Side-chain choices in a minibinder against SlyA

The target is the transcriptional regulator SlyA from Pseudoalteromonas: MPFDLNNFIPYLLTLSGAKVSTAFASVYQDSLSTPQWRIMCHLRQQKSGLTSRQLCDYALLDKSTASRAINGLHAQLWVEVQPCAEDRRAKQVRLTPLGESLMDELEARALQWQQSLITELSAKEQALLKGCLQKLNRAAEASASRQA

The starting design is a 64-residue minibinder: SIRYKSIAEYRRGLRRFFGLYRRAKRKGSPAAEIFYRIAVNFIERAREEDRALGDEFERRLAAI

Predicted structure:
């Protein structure tokens, strides 16, 4: 079969992901920058906190961008910052109770936003979509491991 | 849930956050609505630690 970009699943995933991510920014952009949103999402998963190095790695941010984002979050009272005992140049970052409350609200807004996004999908289509995406993620990870 | 370590830290957080909310409201920022909801939730968390603290800041929020 001839190559058809509009029928090429990797392209369709990339395009849909970009469109959805751009539209999703409206959920958080009144309160957080995109780097700050990413950092807060990872801190939400790790109540004990993360180092600034871990945040760079997990949120896919360079050091300067992460530092500015963390400083902004700290100034707005969403996070606390403590020196790391084992690495004097590292900082331990964790959510404050205010930061946790912000994420409670943004996650509720995110779920509402998702409902408006998927309104034309049946429950069966939603379950199939999730299952297919999980299968593609595993296949992509397996392919990357063989090339490494 | 994450908690502050003391009543003093809850009071300090409430005072500073109310400043953020008041500024957002004054500017007509779209963030003001979300900050109000956060203030309500944070007052309830503070009330769990000290009822008088929660009652005090509930009255303060109503005055903004």
């Amino acid at each position: 079969m001839p190559f058809d970009l509009n029928n090429f699943i990797p392209y369709l995933l990339t395009l849909s992901g970009a469109k959805v991510s751009t539209a999703f920014a409206s959920v958080y952009q009144d309160s957080l920058s995109t780097p700050q949103w990413r950092i807060m999402c990872h801190l939400r998963q790790q109540k004990s906190g993360l180092t600034s190095r871990q945040l760079c790695d997990y949120a896919l941010l360079d050091k300067s961008t992460a530092s500015r984002a963390i400083n902004g979050l700290h100034a707005q009272l969403w996070v606390e910052v403590q020196p790391c005992a084992e690495d004097r140049r590292a900082k331990q970052v964790r959510l404050t109770p205010l930061g946790e409350s912000l994420m409670d609200e943004l996650e509720a807004r995110a779920l509402q936003w998702q409902q408006s996004l998927i309104t034309e999908l049946s429950a069966k289509e939603q379950a199939l979509l999730k299952g297919c995406l999980q299968k593609l993620n595993r296949a992509a990870e397996a392919s990357a491991s063989r090339q490494a | 849930s994450i908690r502050y370590k003391s009543i003093a830290e809850y009071r300090r957080g409430l005072r500073r956050f109310f400043g953020l909310y008041r500024r957002a409201k004054r500017k007509g920022s779209p963030a003001a609505e979300i900050f109000y909801r956060i203030a309500v939730n944070f007052i309830e968390r503070a009330r769990e630690e000290d009822r008088a603290l929660g009652d005090e800041f509930e009255r303060r929020l109503a005055a903004i």

The site on SlyA is mostly helical. Target residues Leu77, Trp78, Pro97, Leu98, Leu102 and Leu106 offer nonpolar surface, while Gln76, Glu100, Ser101, Asp104, Glu105 and Arg109 supply polar and charged groups. The binder faces them with two helices and an N-terminal loop. Each round makes a mutation in the parent, meaning the best design so far. All structures and binding effects described here are computed, and none has been measured.

1. What does F42G do in the binder's second helix? Predicted affinity decreases sharply. Phe42 rests against target Leu98 in the parent, and with glycine the model finds no reliable placement for the binder. Glycine removes the nonpolar side chain and tends to destabilize helices, and either effect could contribute. Phe42 stays.

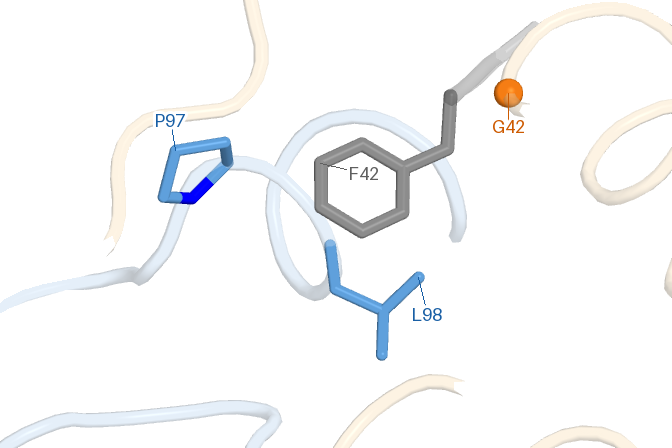
F42G near target Pro97 and Leu98, with the old side chain in gray, the new one in orange and target residues in blue. In every panel, a dashed line is a polar contact in that particular model; only those that persist from model to model count as bonds in the text.

2. How does R3Y fare in the N-terminal loop? The variant is less likely to bind, by the model. Arg3 only grazes target Pro97, yet with tyrosine the bound arrangement becomes uncertain. So faint a contact does not explain the loss, and the parent keeps its arginine.

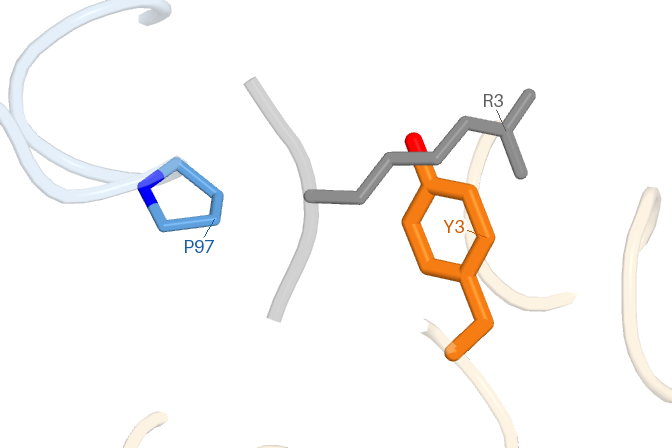
R3Y beside target Pro97, with the variant laid onto the parent's pose.

3. What follows from N41H in the second helix? The design is predicted to bind more weakly. Asn41 has no consistent contact with the target in this parent, and the histidine variant cannot be placed with confidence. A bulkier ring may fit poorly here, though the contacts do not establish a cause. The mutation is dropped.

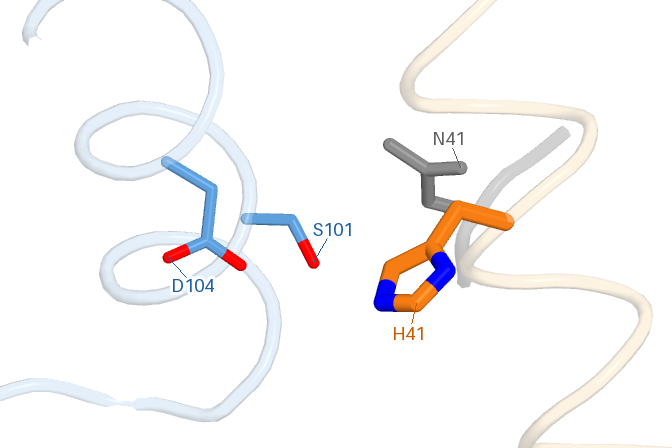
N41H with target Ser101 and Asp104.

4. What happens with F17Y in the first helix? Binding becomes far less likely, by the model. Phe17 lies against target Trp78 and Leu98, whereas the tyrosine variant yields no trustworthy complex. Tyrosine adds a hydroxyl to the ring, which plausibly lacks room or a hydrogen-bond partner among these nonpolar side chains. The starting design remains the parent.

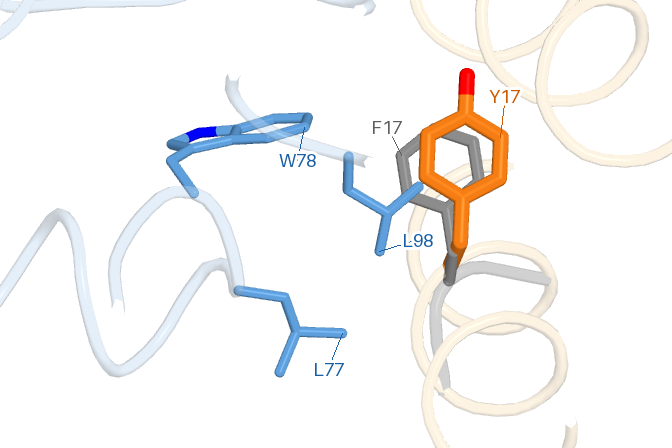
F17Y superimposed on the parent's pose, with target Leu77, Trp78 and Leu98.

5. How does the design respond to E33H in the second helix? It is predicted to bind much more weakly. Glu33 makes only marginal contact with target Arg109, and with histidine the model is unsure where the binder sits. Glutamate may help by attracting that arginine from a distance or by stabilizing its own helix, but the direct contact is too slight to account for the drop. Glu33 is retained.

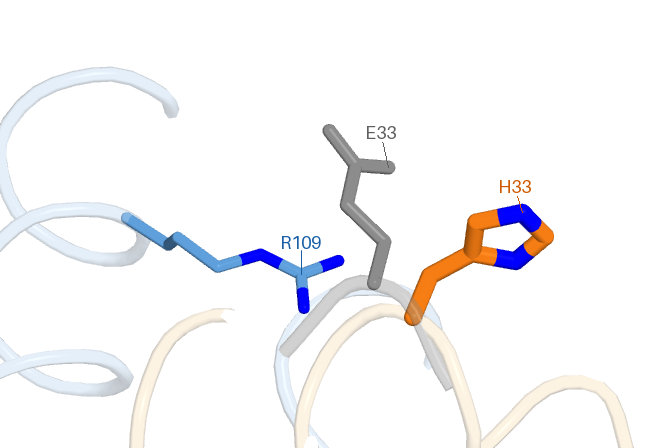
E33H next to target Arg109.

6. What does F17I do in the first helix? Predicted affinity increases greatly, and this variant becomes the parent. Where Phe17 touches both Trp78 and Leu98 of the target, Ile17 touches only Leu98. Elsewhere, binder Arg12 meets target Leu77, and binder Arg16 lies against target Gln76 and hydrogen-bonds to it. Binder Leu20 leaves target Gln76 and Leu77, and binder Pro30 leaves target Asp30. The smaller, branched side chain may let the first helix settle into a better position.

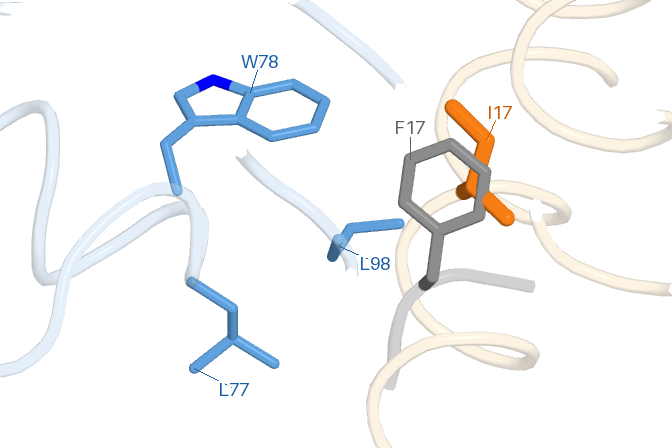
F17I among target Leu77, Trp78 and Leu98.

7. With Ile17 in place, what comes of R16Y? Predicted affinity is essentially unchanged. Arg16 hydrogen-bonds to target Gln76 and lies along Gln76, Leu77 and Leu98. Tyrosine still covers Gln76 and Leu77 but gives up the hydrogen bond and the Leu98 contact, which suggests that neither is essential at this position. The parent stays as it is.

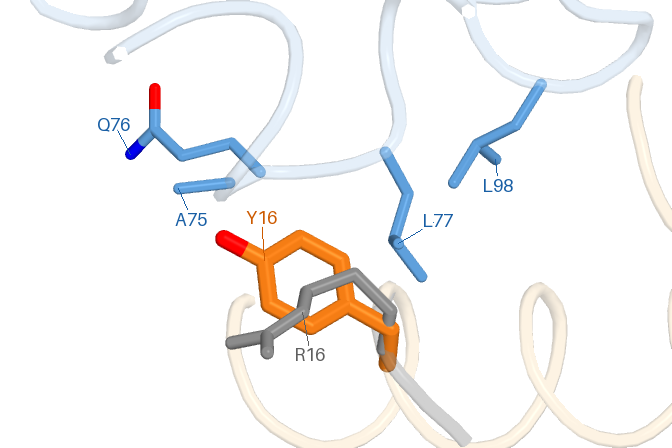
R16Y with target Ala75, Gln76, Leu77 and Leu98.

8. And R16Q at the same position? The variant is about as likely to bind as the parent, by the model. Gln16 touches the same target residues as arginine and hydrogen-bonds to the backbone of target Gln76, while binder Arg45 gains a hydrogen bond to the backbone of target Pro97. Position 16 seems to accept varied side chains that reach Gln76 and Leu77, charged or not. Arg16 is carried forward.

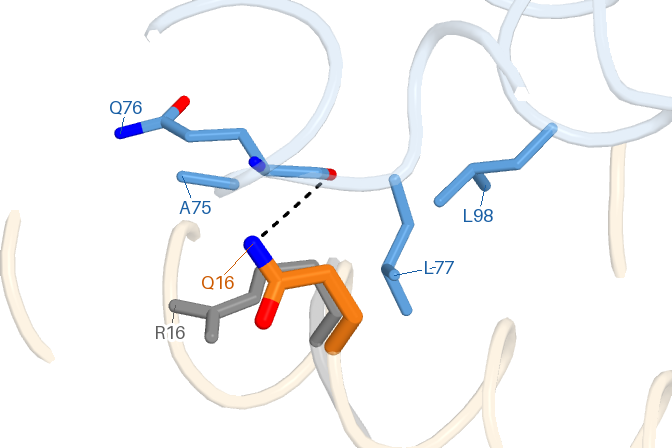
R16Q with target Ala75, Gln76, Leu77 and Leu98.

9. What is the effect of I34L in the second helix? The design is predicted to bind more tightly. Ile34 leans on target Arg109, whereas Leu34 reaches target Leu106. A nonpolar partner probably suits this side chain better, and leucine also favors helices more than isoleucine does. The gain comes even though binder Ile2 loses its backbone hydrogen bond to target Glu100 and binder Arg16 loses its packing against target Gln76. The parent now carries F17I/I34L.

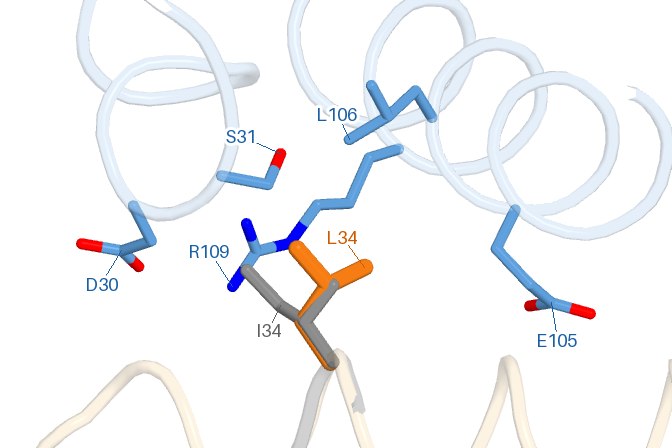
I34L with target Asp30, Ser31, Glu105, Leu106 and Arg109.

10. How does G13L fare in the first helix? Predicted affinity decreases steeply. Gly13 just brushes target Leu77 and Leu98, while leucine presses against both, along with Thr96 and Pro97. Binder Arg16 and Phe35 also gain contacts, but binder Ile2 comes away from target Leu95, Thr96 and Pro97. The added bulk may act as a wedge that displaces the N-terminal loop, so new contacts need not mean a better fit. Gly13 stays.

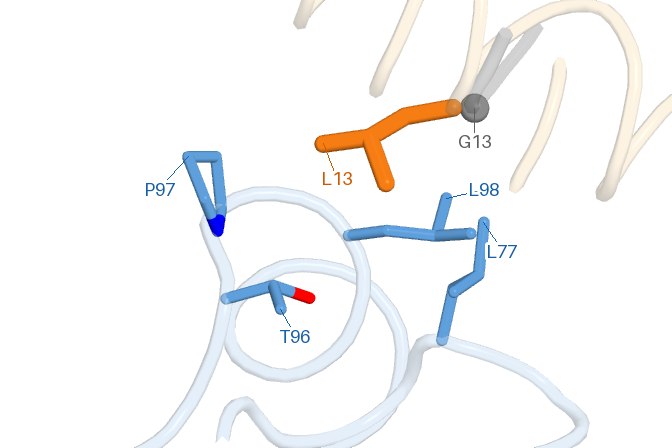
G13L against target Leu77, Thr96, Pro97 and Leu98.

11. What does I17L change? The variant is less likely to bind, by the model. Both isomers rest on target Leu98, but the surroundings shift. Binder Ile2, Tyr10 and Arg16 lose contact with target Thr96, Pro97 and Leu98, respectively. In exchange, Ile2 regains its backbone hydrogen bond to target Glu100, and binder Leu34 and Phe35 reach target Glu105 and Ser31. Together with the aromatic variants, this suggests that isoleucine's particular shape helps seat the helix. The parent keeps Ile17.

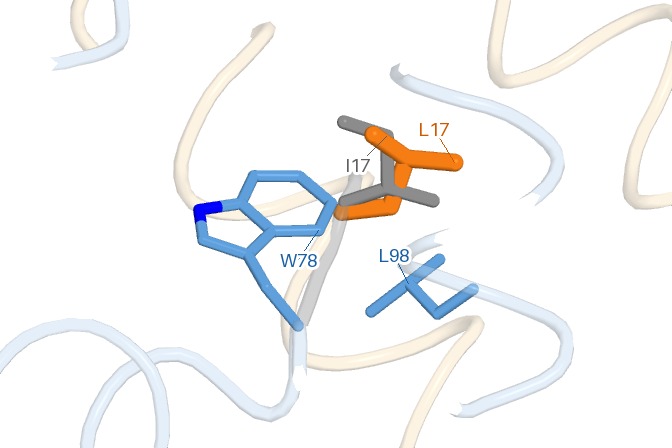
I17L beside target Trp78 and Leu98.

12. What about P30V, early in the second helix? Predicted affinity holds level. Proline and valine alike only skim target Asp30, so this position appears to contribute little to the interface with either residue. The mutation is not carried forward.

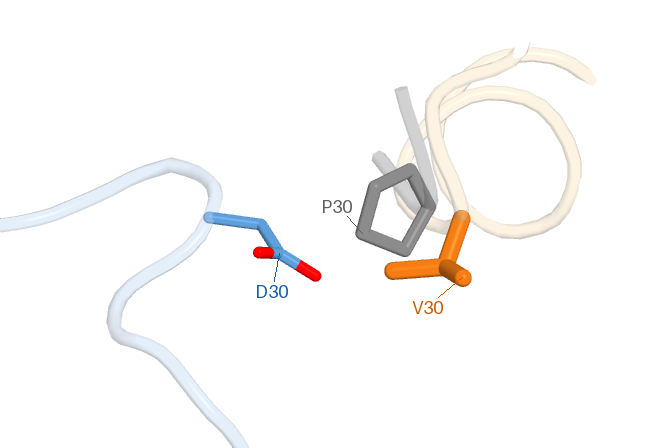
P30V near target Asp30.

13. What happens with R45S, farther along that helix? The design is predicted to bind far more weakly. Arg45 forms a salt bridge with target Asp104, hydrogen-bonds to Ser101 and lies against Glu100, while serine makes no lasting contact. Binder Ile2 and Tyr4 also lose contacts around target Leu95 and Thr96, and binder Lys5 comes near the like charge of target Arg94. Arginine's reach and charge seem to suit this acidic patch, despite target Arg44 nearby. Arg45 is retained.

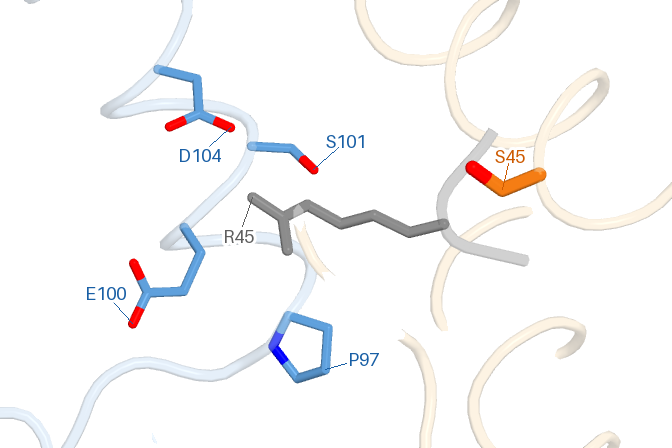
R45S with target Pro97, Glu100, Ser101 and Asp104.

14. How does F42V compare with the parent? Predicted affinity decreases. Phe42 now spans target Pro97, Leu98 and Ser101, and valine reaches only Leu98. Other contacts are traded: binder Leu34 gains target Leu102, for example, while binder Tyr10 loses target Pro97. Valine probably preserves only part of the packing that the broad ring provides, and Phe42 stays.

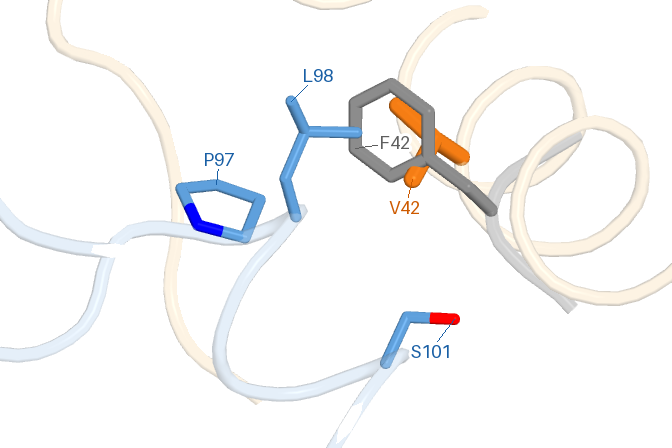
F42V with target Pro97, Leu98 and Ser101.

15. And F42I? Binding is much less likely, by the model. In place of the ring's contacts with target Pro97, Leu98 and Ser101, isoleucine scarcely reaches the latter two, and binder Ile2 and Tyr4 lose contacts around target Leu95 and Thr96. The glycine, valine and isoleucine variants all point to a preference for the ring. Size alone seems insufficient as a reason, since isoleucine is larger than valine yet fares worse. The parent is unchanged.

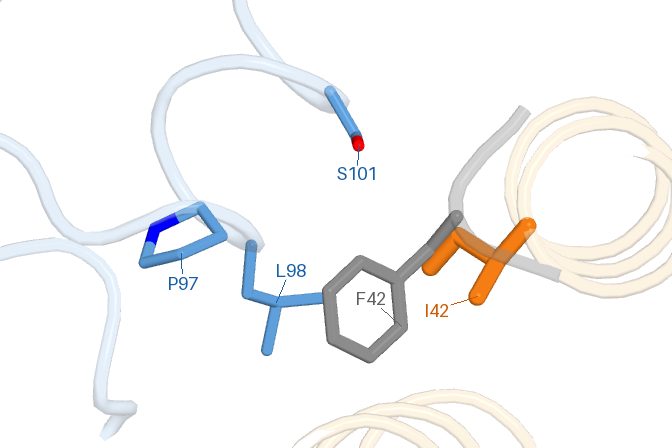
F42I with target Pro97, Leu98 and Ser101.

16. What does L20E do in the first helix? The design is predicted to bind about as tightly as the parent. Leu20 touches target Trp78, whereas glutamate has no persistent partner on the target. Binder Arg16 meanwhile exchanges its hydrogen bond to target Gln76 for packing against it. The leucine's contact appears dispensable, perhaps because a side chain here can turn toward solvent. The parent keeps Leu20.

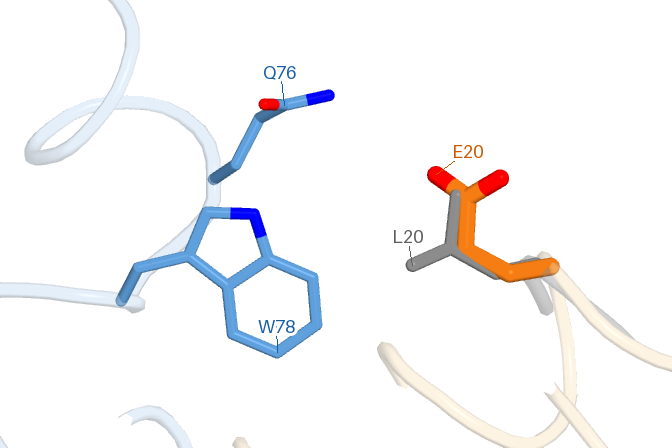
L20E near target Gln76 and Trp78.

The best design overall carries F17I/I34L. It has a confidently modelled interface and is predicted to bind much more tightly than the starting design. Its sequence is: SIRYKSIAEYRRGLRRIFGLYRRAKRKGSPAAELFYRIAVNFIERAREEDRALGDEFERRLAAI

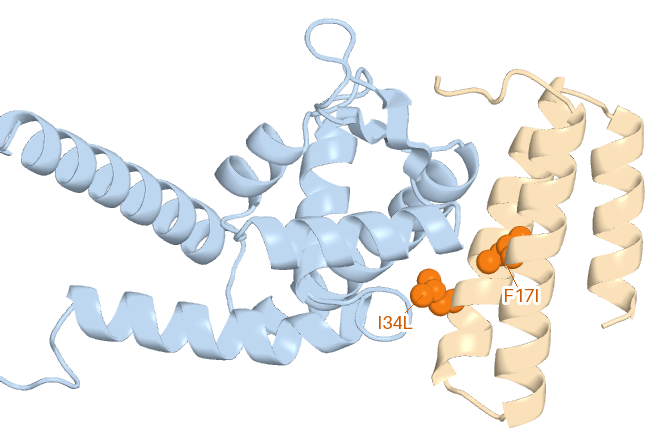
The whole final complex, with the target in pale blue, the binder in pale orange and the side chains changed by F17I/I34L as orange spheres.

What, then, does SlyA want from a binder? The predictions favor well-fitted nonpolar side chains around target Pro97 and Leu98: isoleucine at binder position 17 and phenylalanine at 42. They also favor leucine at 34, which reaches target Leu106, and a long, positively charged arginine at 45, which engages target Glu100, Ser101 and Asp104. Glycine is preferred to leucine at 13, apparently because it leaves binder Ile2 free to lie along target Leu95, Thr96 and Pro97.

Around this core, the predictions favor keeping binder Asn41, which in the final model hydrogen-bonds to target Ser101, Asp104 and Glu105, as well as binder Arg3 and Glu33, whose roles are less clear. Binder Arg37 forms a salt bridge with target Glu105, and binder Ile38 rests against target Ser101, Leu102 and Glu105, although no round tests either. Binder positions 16, 20 and 30 tolerate the replacements tried.

The model disfavors aromatic rings or leucine at 17, glycine or beta-branched residues at 42, a bulky leucine at 13, a short serine at 45, tyrosine at 3, and histidine at 33 or 41.